# Side-chain swaps in a nanobody against a MoaD/ThiS family protein

The target was a MoaD/ThiS family protein from Candidatus Bathyarchaeota.

Target sequence: MKMTISVKLVGAFRHFSGTEELELDSKVPTSVDALINELVKKVPEIEQSLIDRQLENPRPNALILVNGIEIGVLDGMETKIKDGDEIVLVPVVHGG

Starting nanobody, numbered sequentially along the chain: EVQLVESGGGLVQPGGSLRLSCAASGFTSSLKEMGWFRQAPGQEREFVALIVTGNGNADYSDSAKGRFTISRDNAKNTVYLQMNSLKPEDTGVYFCAARKIISTSYRAEKLDYWGQGTQVTVSS

The two are predicted to dock like this:
Amino acid sequence: MKMTISVKLVGAFRHFSGTEELELDSKVPTSVDALINELVKKVPEIEQSLIDRQLENPRPNALILVNGIEIGVLDGMETKIKDGDEIVLVPVVHGG
Amino acid sequence: EVQLVESGGGLVQPGGSLRLSCAASGFTSSLKEMGWFRQAPGQEREFVALIVTGNGNADYSDSAKGRFTISRDNAKNTVYLQMNSLKPEDTGVYFCAARKIISTSYRAEKLDYWGQGTQVTVSS
């Protein structure tokens, strides 16, 4: 059984990755955390937007939307992802 | 439209090496990934290697890891597959493939464009 998950990249994520959209194909149900790890493997450039190395180990918050709902309202990084879900990554500090 | 043309196949003894080339032409600026699949007689096309055109990140099947290397010449829209330590199990038709989206899928049906294939035969 294969899951297909659409990921949209906006702002800095789009800029550094060079793409607006990716597809993830997974054999098992996954979480937002696992999805982020798969994205970083494929397009390592987005990791820079998630981590500010100047402050050693802080993790800047990206807005992560699952079908339009920000994960802080859901289960955070453990939010479960289902087949056909749409994920949007939005930079917290938007340099627009 | 995109056209993919493979070359470099042939007959080689076990332990030998071959280098495959795939030249892309047409609307190549749309291609986000390029790479190789192979098909042995009576088998489905199976993933060998894919490279992301924008950053050069490459993925390999378990059978290819450590023996095959995919690379890309950006100026020529050409990808290569260096195949070393070839085994009889590597025998098959090798197809160049490409797609217009970055994806973690390695299923053949997720590729948009295919070449005609080049035969690789590994036999003593």
């Amino acid at each position: 059984m294969k899951m297909t998950i659409s990921v949209k990249l906006v702002g800095a994520f789009r800029h550094f990755s060079g793409t607006e959209e990716l597809e993830l194909d997974s054999k098992v149900p996954t979480s937002v955390d696992a999805l982020i790890n798969e994205l970083v493997k494929k397009v390592p450039e987005i990791e820079q937007s998630l981590i500010d190395r100047q402050l050693e180990n802080p993790r800047p918050n990206a807005l992560i939307l699952v079908n339009g709902i920000e994960i802080g309202v859901l289960d955070g990084m453990e939010t479960k992802i289902k087949d056909g879900d749409e994920i949007v990554l939005v930079p917290v500090v938007h340099g627009g | 439209e995109v056209q993919l043309v493979e070359s470099g196949g042939g007959l080689v003894q076990p332990g030998g090496s071959l280098r495959l080339s795939c030249a892309a032409s047409g609307f190549t600026s749309s291609l986000k990934e390029m790479g190789w699949f192979r098909q042995a007689p009576g088998q489905e096309r199976e993933f060998v290697a894919l490279i992301v055109t924008g950053n050069g990140n490459a993925d390999y099947s378990d059978s290819a890891k450590g023996r095959f290397t995919i690379s890309r010449d950006n100026a020529k829209n050409t990808v290569y597959l260096q195949m070393n330590s070839l085994k009889p199990e590597d025998t098959g038709v090798y197809f160049c493939a490409a797609r217009k989206i970055i994806s973690t899928s390695y299923r053949a049906e997720k590729l948009d464009y295919w070449g005609q294939g080049t035969q690789v035969t590994v036999s003593s």

Nothing was measured experimentally; all structures and binding effects were computed predictions.

Trial 1. Introduced into the binder, N57V gave a predicted affinity that was improved. Asn57, in CDR2, had hydrogen-bonded to the backbone of the target's Lys41 and Lys42. Valine gave up those bonds and rested against the target's Pro44, which suggested that a small nonpolar group beside the proline ring was worth more than the polar contacts. This variant became the working design.

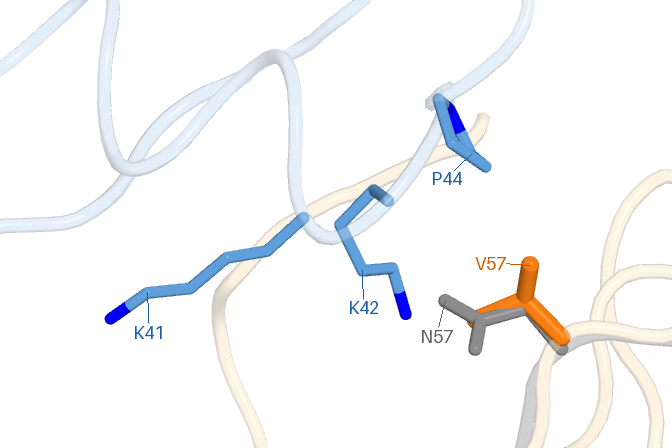
N57V, with the old side chain in gray, the new one in orange and target residues Lys41, Lys42 and Pro44 in blue. Throughout, dashed lines are the polar contacts of just the one model drawn; the text goes by what most predictions agree on, which may be fewer bonds.

Trial 2. With V57S and I101K, the modelled association with the target seemed to deteriorate. Ser57 only grazed the target's Lys41, Lys42 and Pro44. In CDR3, Ile101 had lain along the target strand from Glu21 to Glu23, whereas lysine formed a salt bridge with Glu21. One new charge pair apparently did not repay the loss of packing at two sites, and neither swap was kept.

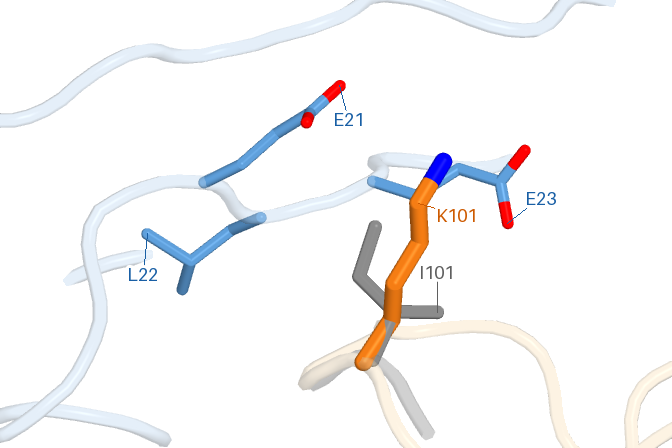
I101K beside target residues Glu21, Leu22 and Glu23.

Trial 3. The pair V57I and S103T was worth a look, because it impaired predicted binding. Ile57 still met the target's Pro44, and Thr103 in CDR3 reproduced serine's contacts with the target's Glu23 and Lys42. Each side chain had grown by just one carbon, and the contacts did not explain the decline. The working design stayed as it was.

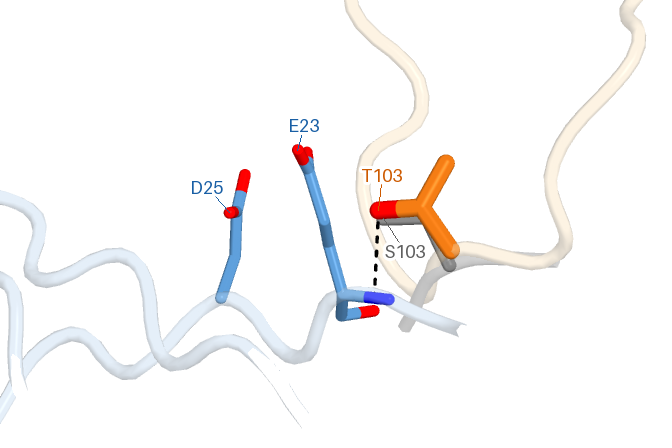
S103T with target residues Glu23 and Asp25.

Trial 4. Status of K32Y with T104F: predicted affinity greatly diminished versus the working design. Thr104 in CDR3 had sat against the target's Leu24 and bonded to the backbone on either side of it. Phenylalanine lay against the target's Glu38 and Lys42 instead, while binder residues Ile101 and Ser103 lost part of their hold on the strand. In CDR1, Lys32 had only brushed the target, and tyrosine found no lasting contact. The ring at 104 may have displaced CDR3, though it was not tested alone. Both swaps were dropped.

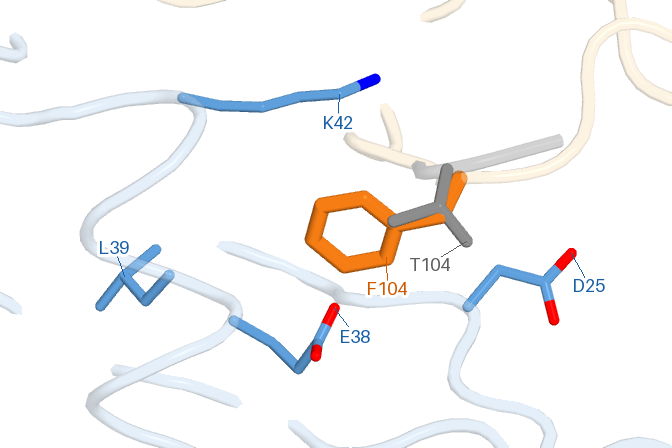
T104F, with the old binder laid onto the new pose, near target residues Asp25, Glu38, Leu39 and Lys42.

Trial 5. With G54R and S103R swapped in, the nanobody ended up a stronger predicted binder. Gly54 in CDR2 had made no stable contact, but arginine reached the target's Ser17 and Gly18 and bonded to the Ser17 backbone. Arg103 exchanged a hydrogen bond to the backbone of the target's Glu23 for a salt bridge with its side chain. Elsewhere, binder Tyr106 gained a bond to target Lys42, while binder Asp59 and Arg107 lost their salt bridges. The new contacts seemed to outweigh those losses, and both arginines were carried forward.

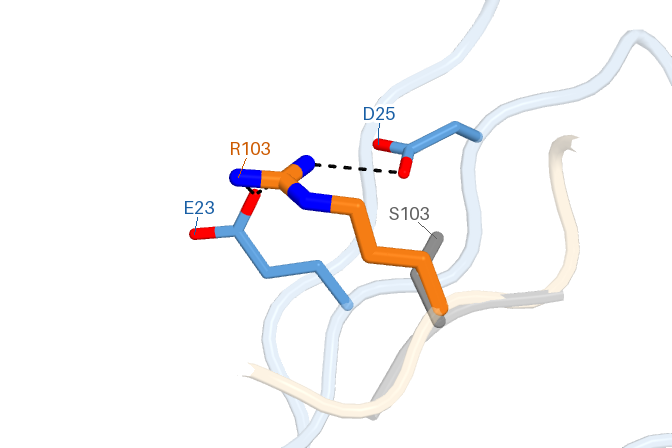
S103R with target residues Glu23 and Asp25.

Trial 6. When R54E was introduced into the working design, predicted binding was weakened. Glutamate still touched the target's Gly18 but lost both the packing and the hydrogen bond at Ser17. Arginine can donate hydrogen bonds to backbone carbonyls and a carboxylate cannot, which probably contributed. Arg54 stayed.

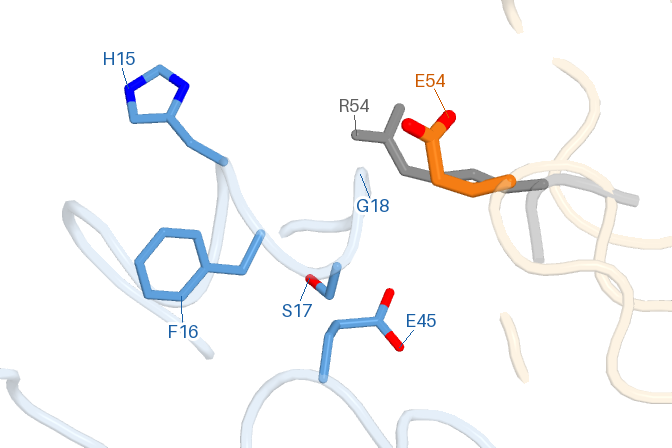
R54E near target residues His15 to Gly18 and Glu45.

Trial 7. Introduced together, A58T and T104N gave a computed affinity that was improved. Asn104 kept threonine's contacts with the target's Leu24 and Asp25, lost the main-chain bond to Glu23, and gained a hydrogen bond to Glu38, thereby linking the target's strand and helix. Binder Asp59 also recovered its salt bridge with target Lys42. Position 58 in CDR2 had no persistent contact before or after, although an indirect effect could not be excluded. Both swaps entered the working design.

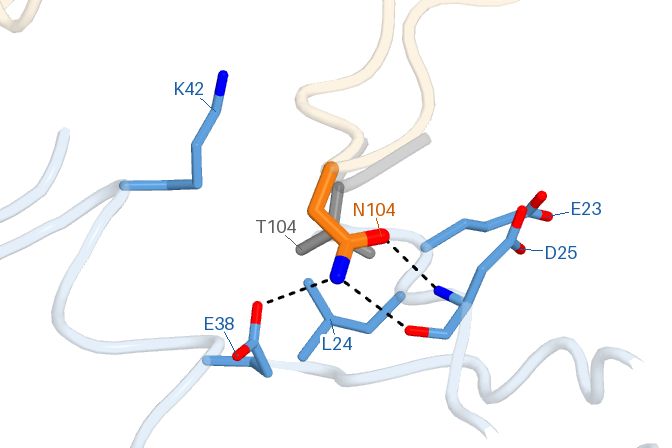
T104N among target residues Glu23, Leu24, Asp25, Glu38 and Lys42.

Trial 8. With R54G and R103T, the predicted association seemed to deteriorate. Arg54 had by now been bonding to the backbone of the target's His15 and Phe16 while lying against Ser17 and Gly18, and glycine surrendered all of this. Thr103 replaced the salt bridge to target Glu23 with a bond to its backbone. New salt bridges from binder Arg107 and Lys110 apparently fell short of compensating, so both swaps were set aside.

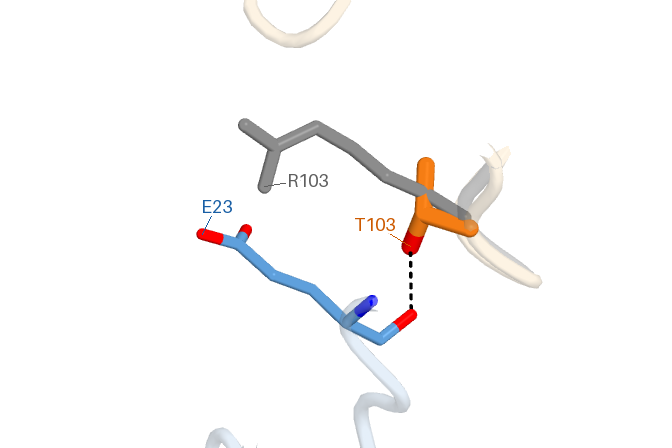
R103T beside target residue Glu23.

Trial 9. R54G with N104T deserved a look, because it impaired modelled binding. Glycine again left the target's His15 to Gly18 stretch without its arginine partner. Thr104 regained the main-chain bond to target Glu23 but lost the link to Glu38, and binder Asp59 lost its salt bridge. The cost could not be divided between the two reversions, and neither was adopted.

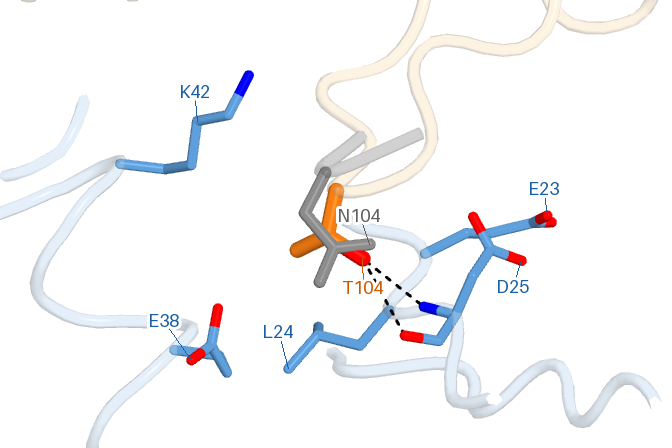
N104T among target residues Glu23, Leu24, Asp25, Glu38 and Lys42.

Trial 10. Status of R103E: computed affinity diminished versus the working design. Glutamate preserved the packing against the target's Glu23 and the main-chain bond to its Lys42, but put a negative charge beside Glu23 where a salt bridge had been. With the other contacts unchanged, this single swap pointed to charge as the cause. Arg103 was retained.

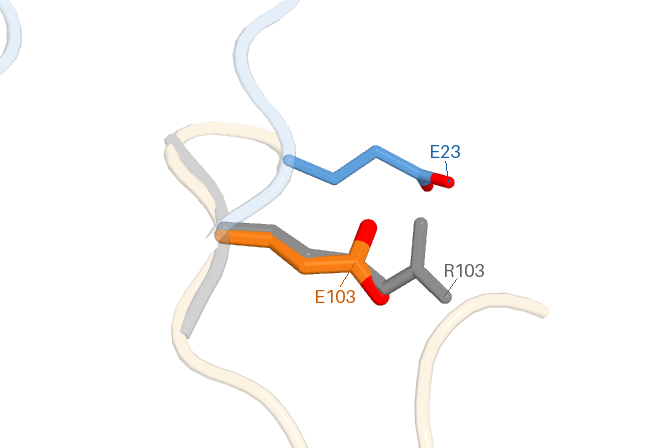
R103E beside target residue Glu23.

Trial 11. With K32Q and D59W swapped in, the nanobody ended up a weaker binder in the prediction. Gln32 traded a bond to the backbone of target Gly18 for one to Thr19. Trp59 in CDR2 leaned on the target's Lys41 and Lys42 but could not supply aspartate's salt bridge to Lys42. Losing that charge pair was a plausible cause, though neither swap was isolated. Both were discarded.

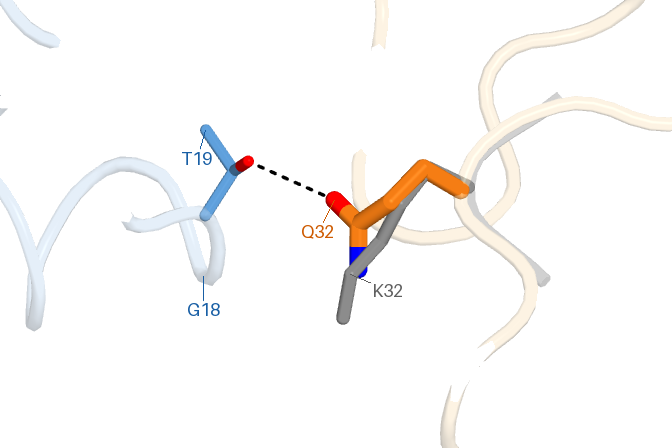
K32Q with target residues Gly18 and Thr19.

Trial 12. When R54F was introduced into the working design, modelled binding was weakened. The ring covered the target's Ser17, Gly18 and Thr19, and binder Lys32 and Val57 picked up extra packing, but the bonds to the target backbone at His15 and Phe16 vanished. This patch seemed to value arginine's polar end over added nonpolar contact, and Arg54 remained.

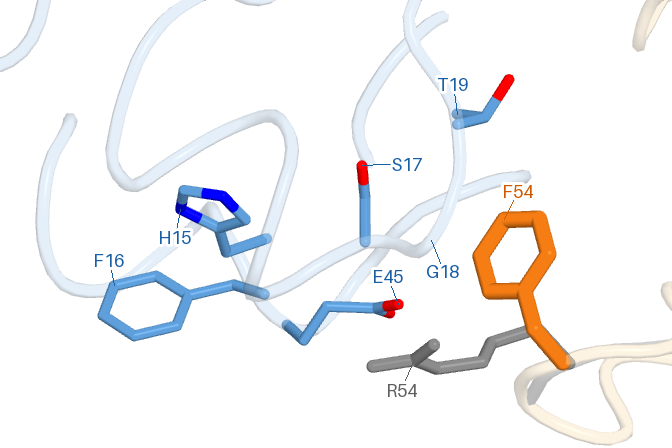
R54F near target residues His15 to Thr19 and Glu45.

Trial 13. Introduced into the binder, R54T and N55Y gave a predicted affinity that was compromised. The shorter Thr54 bonded to the target backbone at Ser17 rather than at His15 and Phe16. Its CDR2 neighbor Tyr55 bonded to the Phe16 backbone and spread over more surface, but gave up asparagine's hydrogen bonds to the target's Lys42 and Glu45. The rearranged network appeared to be a poorer substitute and was not kept.

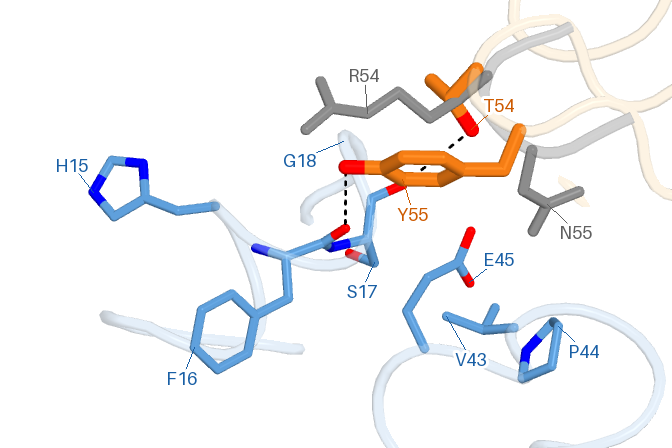
N55Y and R54T with target residues His15 to Gly18 and Val43 to Glu45.

Trial 14. With N55T and R99E, the computed association seemed to deteriorate sharply. Thr55 still touched the target's Glu45 but made neither of asparagine's hydrogen bonds. In CDR3, Glu99 removed a positive charge from near the target's Lys42, yet formed no stable contact of its own. Binder Arg54 also lost its bond to target His15, and binder Asp59 its salt bridge, suggesting a wider loosening of CDR2. Either swap could have contributed, and both were rejected.

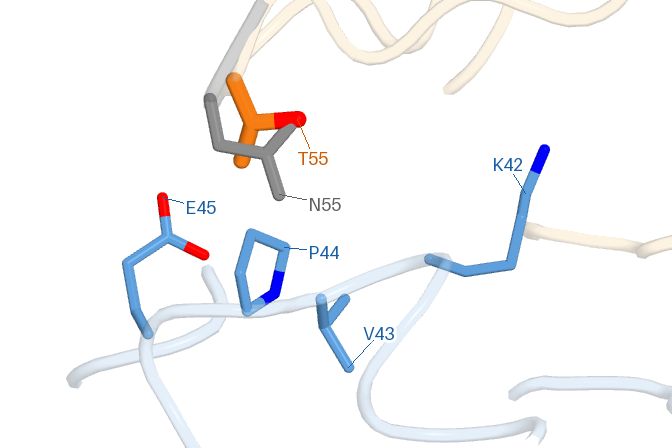
N55T with target residues Lys42 to Glu45.

Trial 15. V57W merited a look, because it severely impaired predicted binding. Tryptophan left the target's Pro44 for Lys41 and Lys42, bonding to the Lys41 backbone. Meanwhile, binder Asp59 and Tyr106 both lost their hold on Lys42, and binder Ile101 lost contact with target Glu23. The large ring probably crowded the arrangement around Lys42. Val57 stayed.

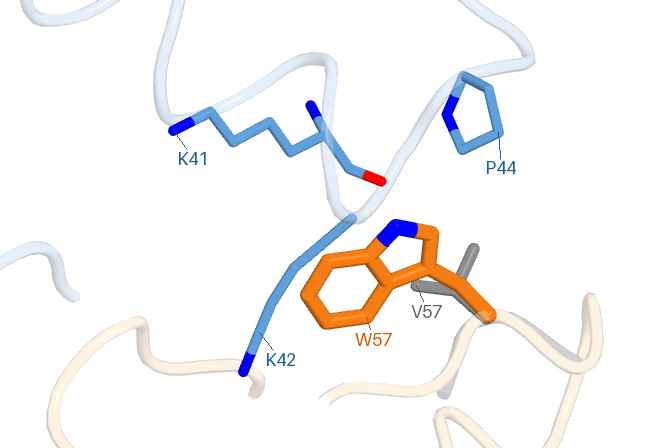
V57W beside target residues Lys41, Lys42 and Pro44.

Trial 16. Status of V57D: modelled affinity greatly diminished versus the working design. Aspartate still met the target's Pro44 but brought a negative charge close to Glu45, and binder Asn55 lost its bond to the backbone of target Lys42. Repulsion, together with the cost of placing a charge against a nonpolar ring, was the likely reason. The swap was dropped.

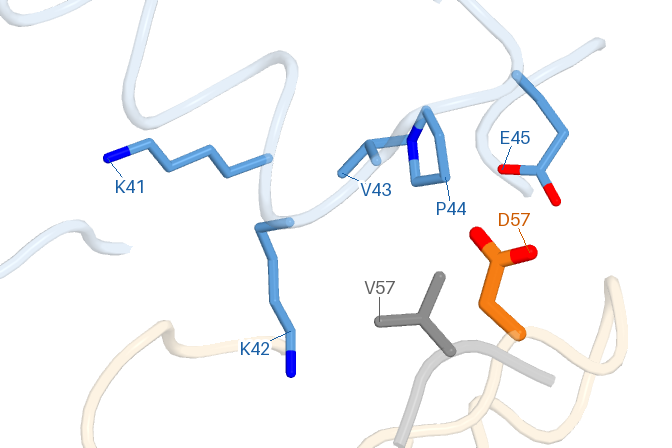
V57D with target residues Lys41 to Glu45.

Trial 17. With R103S and N104T swapped in, the nanobody ended up a weaker predicted binder. These reversions restored bonds to the backbone of target Glu23 but removed the salt bridge to its side chain and the hydrogen bond to target Glu38. Binder Ser105 and Arg107 re-engaged target Asp25, while binder Tyr106 let go of target Lys42. Reaching the two glutamates seemed the more favorable arrangement, so the working design was unchanged.

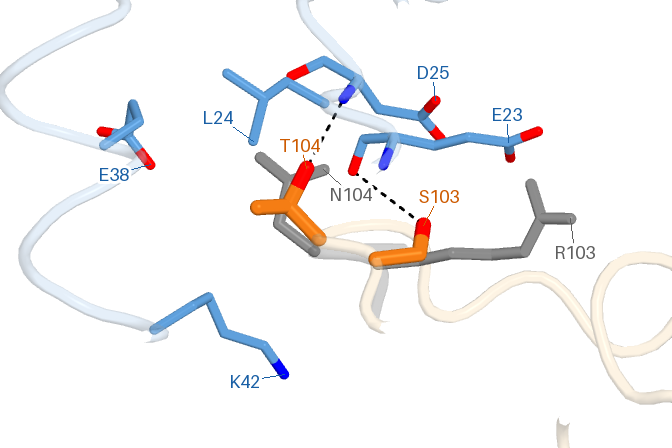
N104T and R103S among target residues Glu23, Leu24, Asp25, Glu38 and Lys42.

Trial 18. When Y106N was introduced into the working design, predicted binding was left essentially unchanged. Tyr106 in CDR3 had hydrogen-bonded to the target's Lys42, whereas asparagine made no lasting contact, and binder Asp59 lost its salt bridge as well. Those two contacts therefore looked dispensable here, perhaps because Lys42 had other partners. With no clear gain, the swap was not adopted.

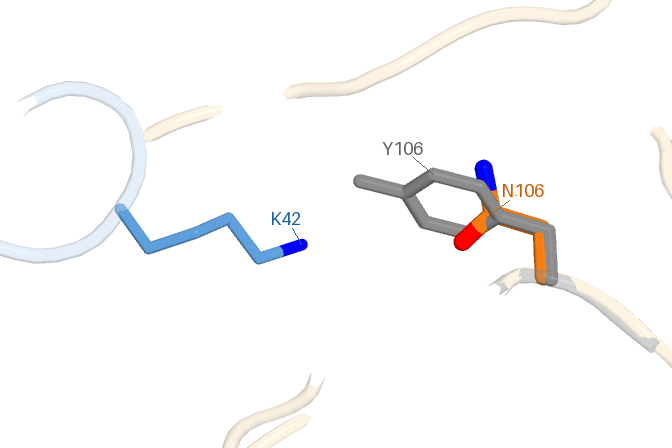
Y106N near target residue Lys42.

Trial 19. Introduced into the binder, I102D gave a predicted affinity that was heavily compromised. Ile102 in CDR3 had nestled among the target's Thr19, Leu22 and Lys42 while its main chain paired with that of Glu23. The variant could not be placed reliably on the target, so its contacts were unknown. A carboxylate was presumably a poor match for a site that had held a hydrophobic side chain. Ile102 was kept.

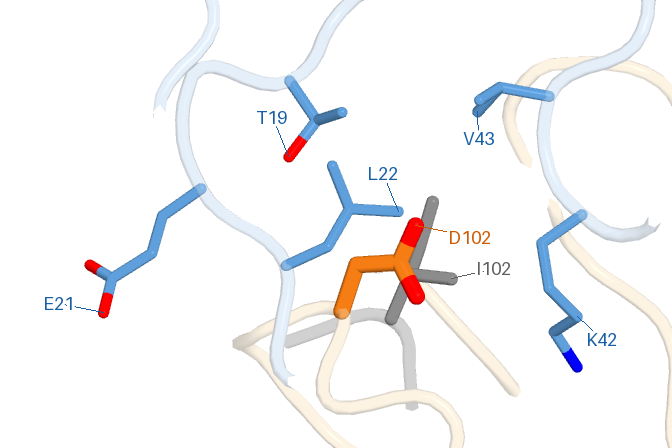
I102D, with the variant laid onto the earlier design's pose, near target residues Thr19, Glu21, Leu22, Lys42 and Val43.

The best design overall was the one reached in trial 7, carrying G54R, N57V, A58T, S103R and T104N. It was predicted to bind far better than the starting nanobody, and its interface was modelled with confidence.

Final sequence: EVQLVESGGGLVQPGGSLRLSCAASGFTSSLKEMGWFRQAPGQEREFVALIVTRNGVTDYSDSAKGRFTISRDNAKNTVYLQMNSLKPEDTGVYFCAARKIIRNSYRAEKLDYWGQGTQVTVSS

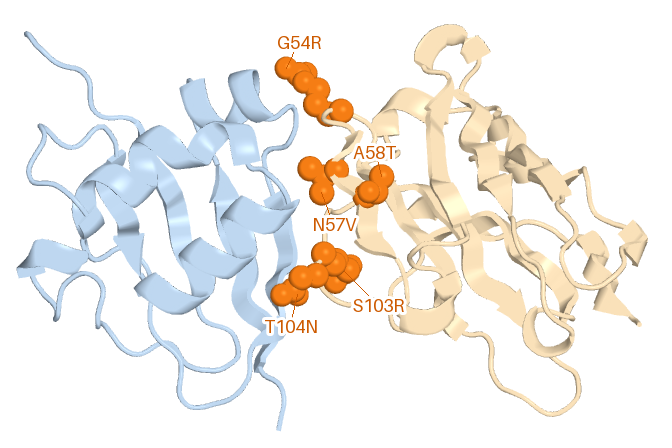
The whole final complex, with the target in pale blue, the binder in pale orange and the side chains that differ from the start as orange spheres.

In CDR3, the predictions favored a binder that followed the target strand from Glu21 to Asp25. They preferred hydrophobic isoleucine at binder position 102 and, less certainly, at 101, followed by a positive arginine at 103 facing target Glu23. At 104 they favored a compact polar residue, asparagine, that reached target Glu38, although this position was only ever changed alongside another.

In CDR2, they favored a long hydrogen-bond donor, arginine, at 54 for the target backbone around His15 to Gly18, and small, nonpolar valine at 57 against target Pro44. Paired swaps also supported keeping asparagine at 55 for its bonds to target Lys42 and Glu45. Binder Glu33 and Asp59 formed salt bridges with that lysine, but neither was tested alone. Position 106 tolerated asparagine, and the contribution of Thr58 remained unresolved.

The predictions disfavored acidic side chains at binder positions 54, 57, 102 and 103, and aromatic rings at 54, 57 and probably 104. Overall, they favored reaching the target's backbone and acidic groups with polar side chains while keeping the nonpolar contacts compact and uncharged.